Interviewer: The target is a bacterial polymerase nucleotidyl transferase domain-containing protein.

Target sequence: MAKIIKEKFLINKIILFGSYAYGNPNNNSDIDICIITNDEKRKLEIIREIRKFVIPFLKAPLDLLVYKVEEFKNRAEIKSTIEYKIKNEGILL

Starting antibody Fv, numbered sequentially along each chain: VH: EVQLVESGGGLVQPGGSLRLSCAASEFTVSSNRMSWVRQAPGKGLEWVSVIWYKDFTSYADSVKGRFTISRDNSKNTLYLQMNSLRAEDTGVYYCARIRKKRFDYWGQGTLVTVSS VL: DIQMTQSPSSLSASVGDRVTITCQASQDLDGLLNWYQQKPGKAPKLLIFDDDDLQTGVPSRFSASGSGTDFTFTISSLQPEDIATYYCHQLLYPPYTFGQGTRLEIK

Modelled complex:
Amino acid sequence: MAKIIKEKFLINKIILFGSYAYGNPNNNSDIDICIITNDEKRKLEIIREIRKFVIPFLKAPLDLLVYKVEEFKNRAEIKSTIEYKIKNEGILL
Amino acid sequence: EVQLVESGGGLVQPGGSLRLSCAASEFTVSSNRMSWVRQAPGKGLEWVSVIWYKDFTSYADSVKGRFTISRDNSKNTLYLQMNSLRAEDTGVYYCARIRKKRFDYWGQGTLVTVSS
Amino acid sequence: DIQMTQSPSSLSASVGDRVTITCQASQDLDGLLNWYQQKPGKAPKLLIFDDDDLQTGVPSRFSASGSGTDFTFTISSLQPEDIATYYCHQLLYPPYTFGQGTRLEIK
């Protein structure tokens, strides 16, 4: 799935986080994905396109965080942010 | 159906402490982003705190250093420990689940009154 | 911190009227704004997410528009059951701030 998303969309990195990366996912758990993109479109457009594309392949609800490259870089430098934890503790796909 | 049930509210004097609980059913608290939101009498909603995976937490400035959000995964329960309570902390406290960048389920709230 | 400024703070309208509420963010939300309804004595309820998508079961008389920093919530034909306080809300970055709320009453 991650490889297909990178081929279809302008994606720099896909990072898995949340219960599927570190915890014990169950039938009610979301799949938590952080996408870092060079795409110039607004985040909501990118989110809607990716959700539409991947929903047929998913067995659990998808929770997407979409960042522009520079946005993620700047947020992830701050230790008190979730982006810092995603960068340092997430699973690069 | 998803349910969130808050408890632990009550009357407390300024400077006192109180611990709120939020019991969840039909989903796992540890697998979801969870938040506390409060509402003073006759006022608007105010976000209080969030807890995320690996126990990442964040707080509103008005409660930083006094309130602690936590969870007990074995009991599927979210907590808010409130210390050094002030009169302005009076209100109804809701717990809520965050999915897809929105609060999709809310509890019915528990009333906290801070008064001498 | 992202500030959310909502107006008006209160509004009185007649059944059948078109009602408009505005919300302004202190920075670009990238289109990720939500609207909640809170009826008296009840917990809030999600109406609209991702700027303009209606939550399941929400009547079509509710709609929203806008992008960036300026957002509009509309009830096309006010009904008696729409008496509530309405909030815009951002979940982009903590602190996750609400607008001040708009209390809607029927004349």

Designer: Every structure and outcome here reflects a computed prediction, not a laboratory measurement.

Interviewer: With H: and L: marking the antibody's heavy and light chains, and target residues unprefixed, what does H:K100W/L:Y93Q do?

Designer: It is expected to be a much weaker binder than the start. H:K100 only grazes R51 and P61 through D63, while L:Y93 hydrogen-bonds to E71 and rests against R75. With both replaced, the antibody cannot be placed reliably, and neither mutation can be blamed separately.

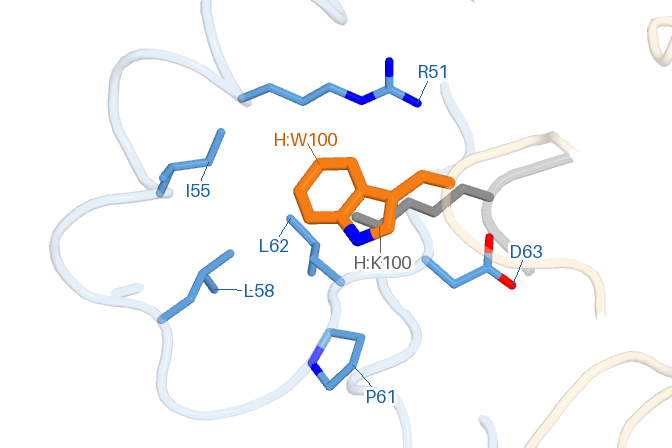
H:K100W near R51, P61, L62 and D63, with the old side chain gray, the new one orange and target residues blue. Throughout, dashed lines are the polar contacts of just the one model drawn; a bond that most other predictions lack is treated as absent in the text.

Interviewer: What about L:Y93F alone?

Designer: Again a much weaker binder is expected, with no dependable binding arrangement. Phenylalanine keeps the ring and lacks only the hydroxyl, which suggests that tyrosine's hydrogen bond to E71 is an important anchor. The start remains the working design.

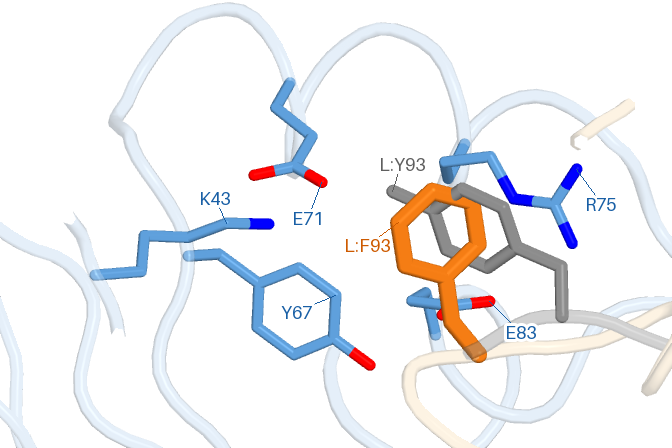
L:Y93F among K43, Y67, E71, R75 and E83.

Interviewer: How does H:R33K/L:L29F fare?

Designer: This is expected to be a stronger binder and becomes the working design. H:R33 forms a salt bridge with D63, whereas lysine pairs with both D32 and D63, perhaps because its compact charged tip fits between them. L:F29 gives up leucine's faint contact with R42. Elsewhere, L:D30 settles against R42 and L:Y93 gains a hydrogen bond to K43. Lysine offers a plausible explanation, but the mutations arrive together.

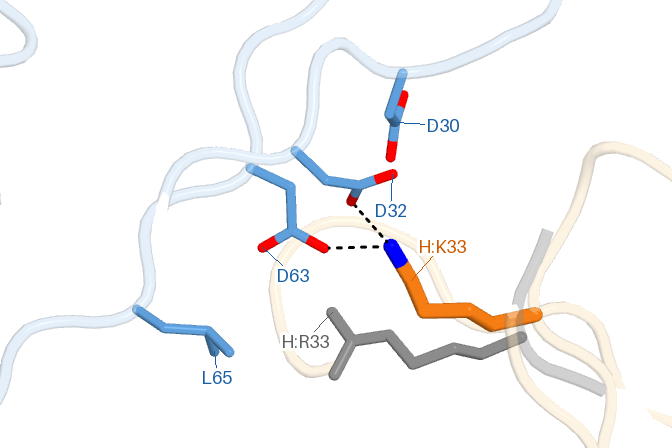
H:R33K beside D30, D32, D63 and L65.

Interviewer: And reversing a charge with H:K100D?

Designer: The prediction is a stronger binder, so the mutation is carried forward. Where lysine only skims the surface, aspartate forms a salt bridge with R51, sits against D63 and hydrogen-bonds to the L64 backbone. H:K101 also bonds to that backbone, and H:R102 no longer lies near the similarly charged R51. These gains apparently outweigh placing an acid beside D63 and losing the bridge from L:D50 to R51.

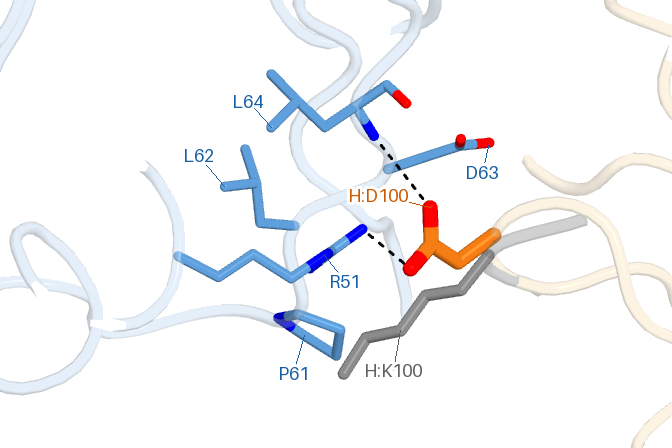
H:K100D with R51 and the stretch from P61 to L64.

Interviewer: What happens with L:D28L/L:D50S?

Designer: That design is expected to be a weaker binder and is set aside. Leucine loses the salt bridge from L:D28 to R42. Serine keeps the backbone hydrogen bond that L:D50 makes with R48, but not its contact with L44. H:D100 and H:K101 also lose their bonds to the L64 backbone, so the cost may be spread over both chains.

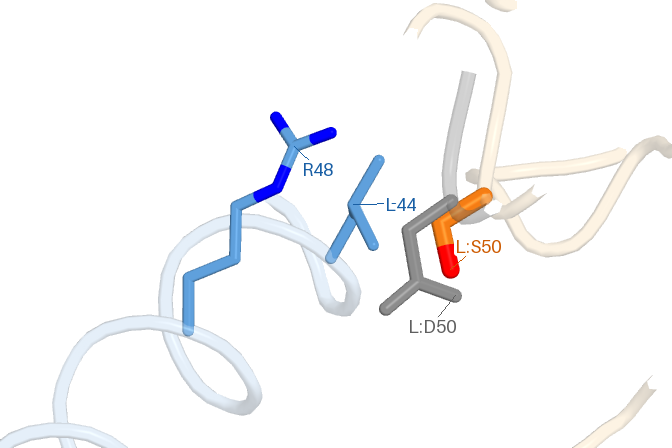
L:D50S next to L44 and R48.

Interviewer: How about H:K101D/L:L32G?

Designer: A weaker binder is expected. Although H:K101 lies near the positive R51, it bonds to the L64 backbone and leans on L65, while aspartate merely brushes L65. Glycine removes the side chain that L:L32 lays against I47. H:K33 also loses bridges to D30 and D32, and new contacts, including L:D50 with R51, apparently do not compensate.

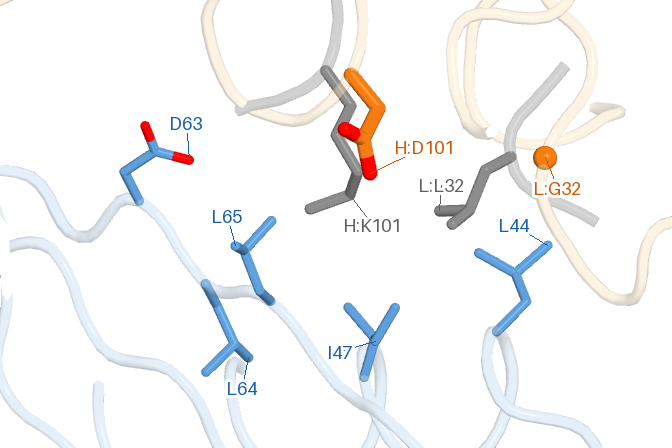
H:K101D/L:L32G with L44, I47, D63, L64 and L65.

Interviewer: What does L:D28A/L:D53H give?

Designer: It too is expected to be a weaker binder than the working design. Two salt bridges go: alanine cannot pair with R42, and histidine hardly reaches R48. L:D51 picks up R42, but H:D100 loses its bond to the L64 backbone. The likely lesson is that these arginines favor acidic partners.

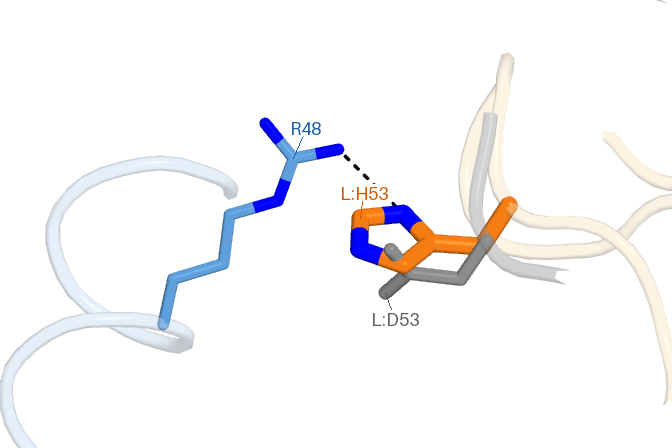
L:D53H beside R48.

Interviewer: And L:F29L/L:D51E?

Designer: Here the expectation is a stronger binder, and it becomes the working design. L:F29L restores the original leucine, with neither residue steadily touching the target. L:E51 keeps aspartate's contact with L44 and adds a salt bridge to R42, plausibly through its extra reach. L:D30 gains a backbone-to-backbone bond with L44, L:D50 regains R51, and L:L92 meets K43. In exchange, L:D28 releases R42, H:D100 loses its L64 bond, and H:K101 leaves L65.

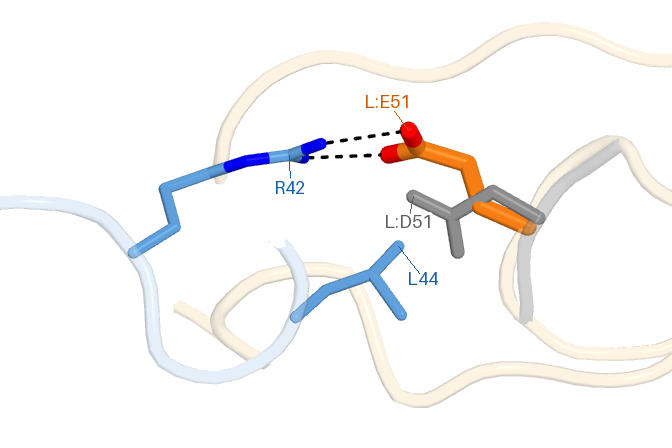
L:D51E with R42 and L44.

Interviewer: What comes of H:K54R/L:D52N?

Designer: It is expected to be about as strong a binder, so the working design stays. Arginine lies against Y22 just as lysine does. Asparagine replaces the salt bridge from L:D52 to R48 with a hydrogen bond, and H:Y53 adds contact with D32. A neutral polar partner may be enough at L:52.

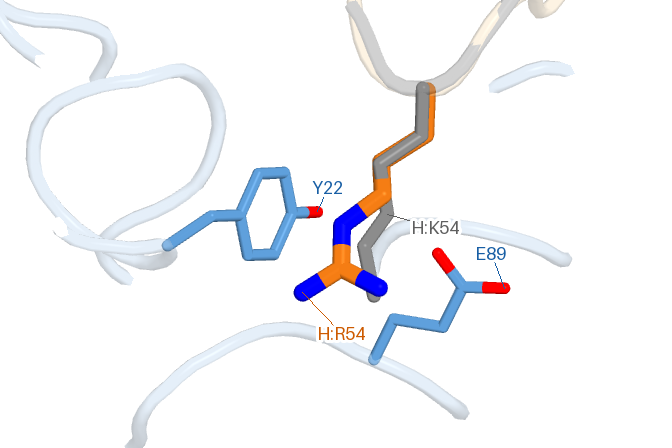
H:K54R near Y22 and E89.

Interviewer: What about the single mutation L:L32F?

Designer: The result is predicted to be a weaker binder. Leucine rests on L44 in the working design, while phenylalanine lies against K43 and I47 instead. Over on the heavy chain, H:E26 and H:F27 lose their hold on N28. The bulkier ring may shift how the whole antibody sits.

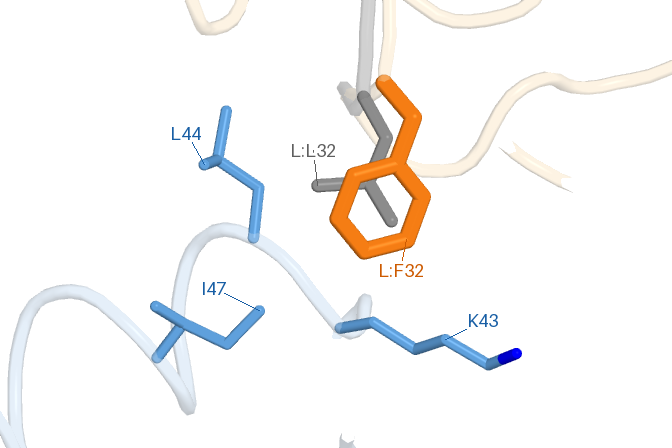
L:L32F among K43, L44 and I47.

Interviewer: And next door, L:G31I?

Designer: That is expected to be a much weaker binder. Glycine scarcely contacts R42 and L44, and isoleucine does gain contact with I47. However, the backbone bond between L:D30 and L44 disappears, as does the salt bridge from H:K101 to D63. Glycine's small size or flexibility probably lets this loop approach the target closely.

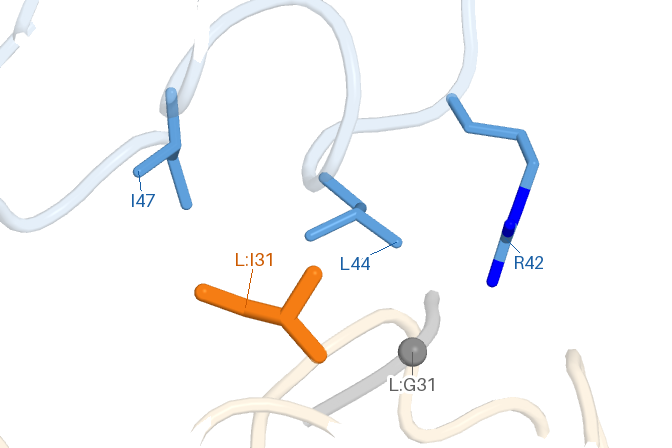
L:G31I with R42, L44 and I47.

Interviewer: How does L:E51L/L:Y93N compare?

Designer: A much weaker binder is expected. Leucine still touches L44 but cannot make glutamate's bridge to R42. Asparagine, far shorter than tyrosine, loses the E71 hydrogen bond and only grazes R75. L:D30 and L:L32 also lose contact with R42 and L44, respectively. Either mutation could contribute, though the outcome fits the earlier sensitivity of L:Y93.

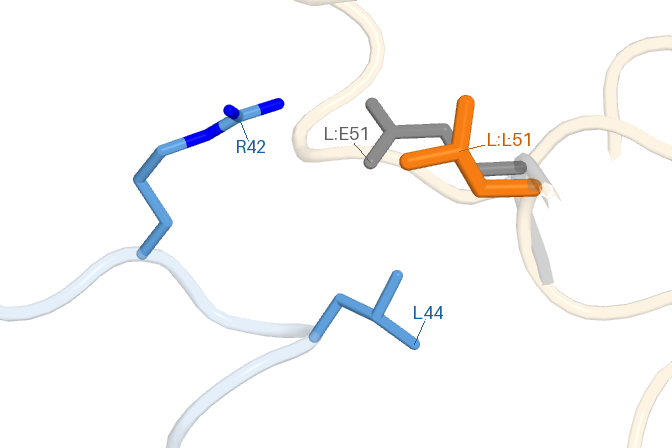
L:E51L beside R42 and L44.

Interviewer: What is the effect of H:S31A/H:F56H?

Designer: Expected binding strength is essentially unchanged, and neither mutation is kept. Alanine trades serine's hydrogen bond to N26 for contact with S29. Histidine covers T81, I82 and K85 as phenylalanine does and adds a hydrogen bond to the I82 backbone. Both mutations may be tolerated, or their effects may cancel.

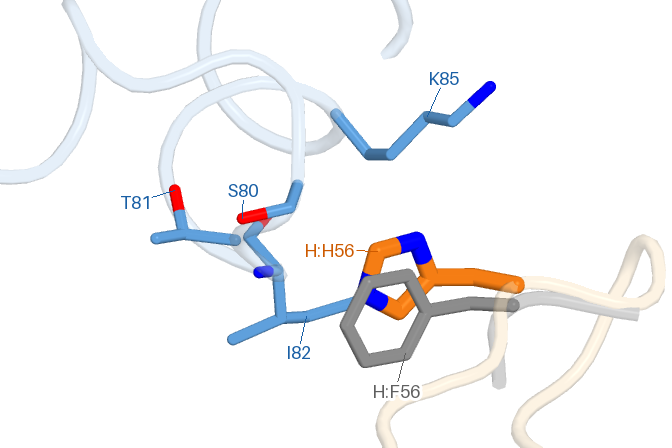
H:F56H with S80, T81, I82 and K85.

Interviewer: And H:Y53E/L:G31D?

Designer: This design is expected to be a much weaker binder, and no trustworthy placement emerges. H:Y53 normally nestles against F17, G18, Y22 and I82, a largely nonpolar patch that probably suits a carboxylate poorly. Aspartate also puts a side chain at L:31, where isoleucine is already disfavored. Without new contacts to inspect, the cause stays uncertain.

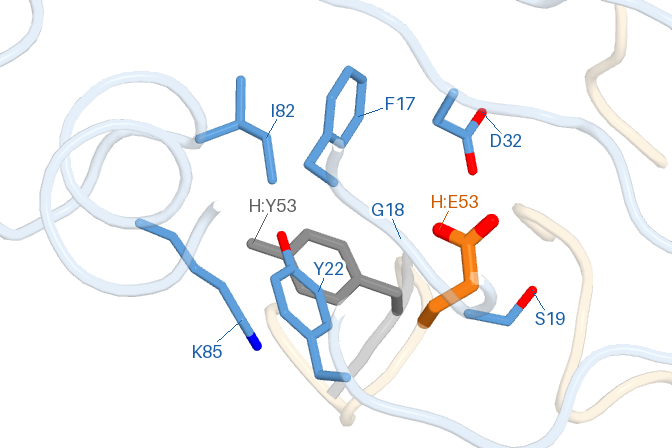
H:Y53E amid F17, G18, Y22 and I82.

Interviewer: What about H:F56I/L:Y93I?

Designer: The prediction is a much weaker binder. H:I56 retains I82 and K85 but loses T81. L:I93 still meets R75 but cannot hydrogen-bond to E71, and H:K101 loses its links to D63 and L64. The two effects cannot be separated, but every design that replaces L:Y93 suffers a large predicted loss.

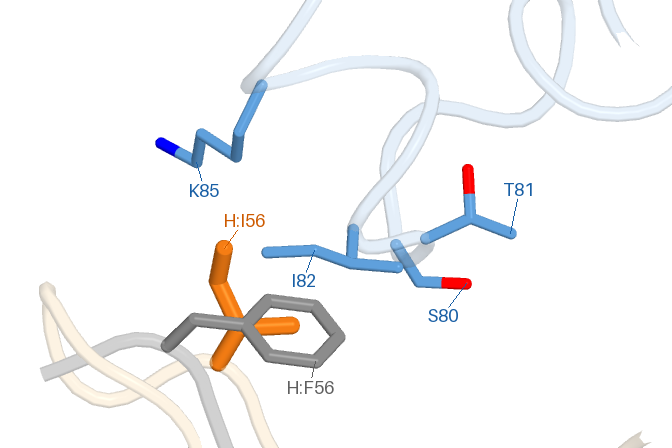
H:F56I with S80, T81, I82 and K85.

Interviewer: Which design comes out best overall?

Designer: The one carrying H:R33K/H:K100D/L:D51E. It is expected to be a much stronger binder than the start, with moderate confidence in its modelled interface.

Its sequence: VH: EVQLVESGGGLVQPGGSLRLSCAASEFTVSSNKMSWVRQAPGKGLEWVSVIWYKDFTSYADSVKGRFTISRDNSKNTLYLQMNSLRAEDTGVYYCARIRDKRFDYWGQGTLVTVSS VL: DIQMTQSPSSLSASVGDRVTITCQASQDLDGLLNWYQQKPGKAPKLLIFDEDDLQTGVPSRFSASGSGTDFTFTISSLQPEDIATYYCHQLLYPPYTFGQGTRLEIK

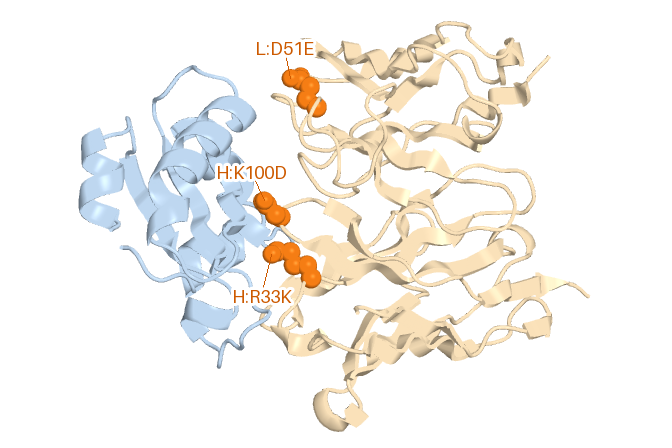
The whole final complex, with the target pale blue, the antibody pale orange and the side chains of H:R33K/H:K100D/L:D51E as orange spheres.

Interviewer: So what does this target want from a binder?

Designer: The predictions favor matching charge patch by patch. The acidic D30, D32 and D63 take positive partners at H:K33, H:R99 and H:K101. The basic R42, R48 and R51 take acids at H:D100, L:D50, L:E51 and L:D53. Shape and reach seem to matter too, since two of the three retained mutations leave the charge unchanged.

They also favor aromatic side chains at H:W52 and H:Y53 against the surface around F17 and I82, a ring at H:56, and tyrosine at L:93, whose hydroxyl can reach E71. Near L44, glycine at L:31 and leucine at L:32 are preferred, while H:31, H:54 and L:52 appear more forgiving.

The changes to avoid are replacing L:Y93, adding bulk at L:31 or L:32, removing light-chain acids in pairs, and probably putting a charge at H:53. A new local contact is a poor trade when it comes with lost bonds elsewhere in the interface.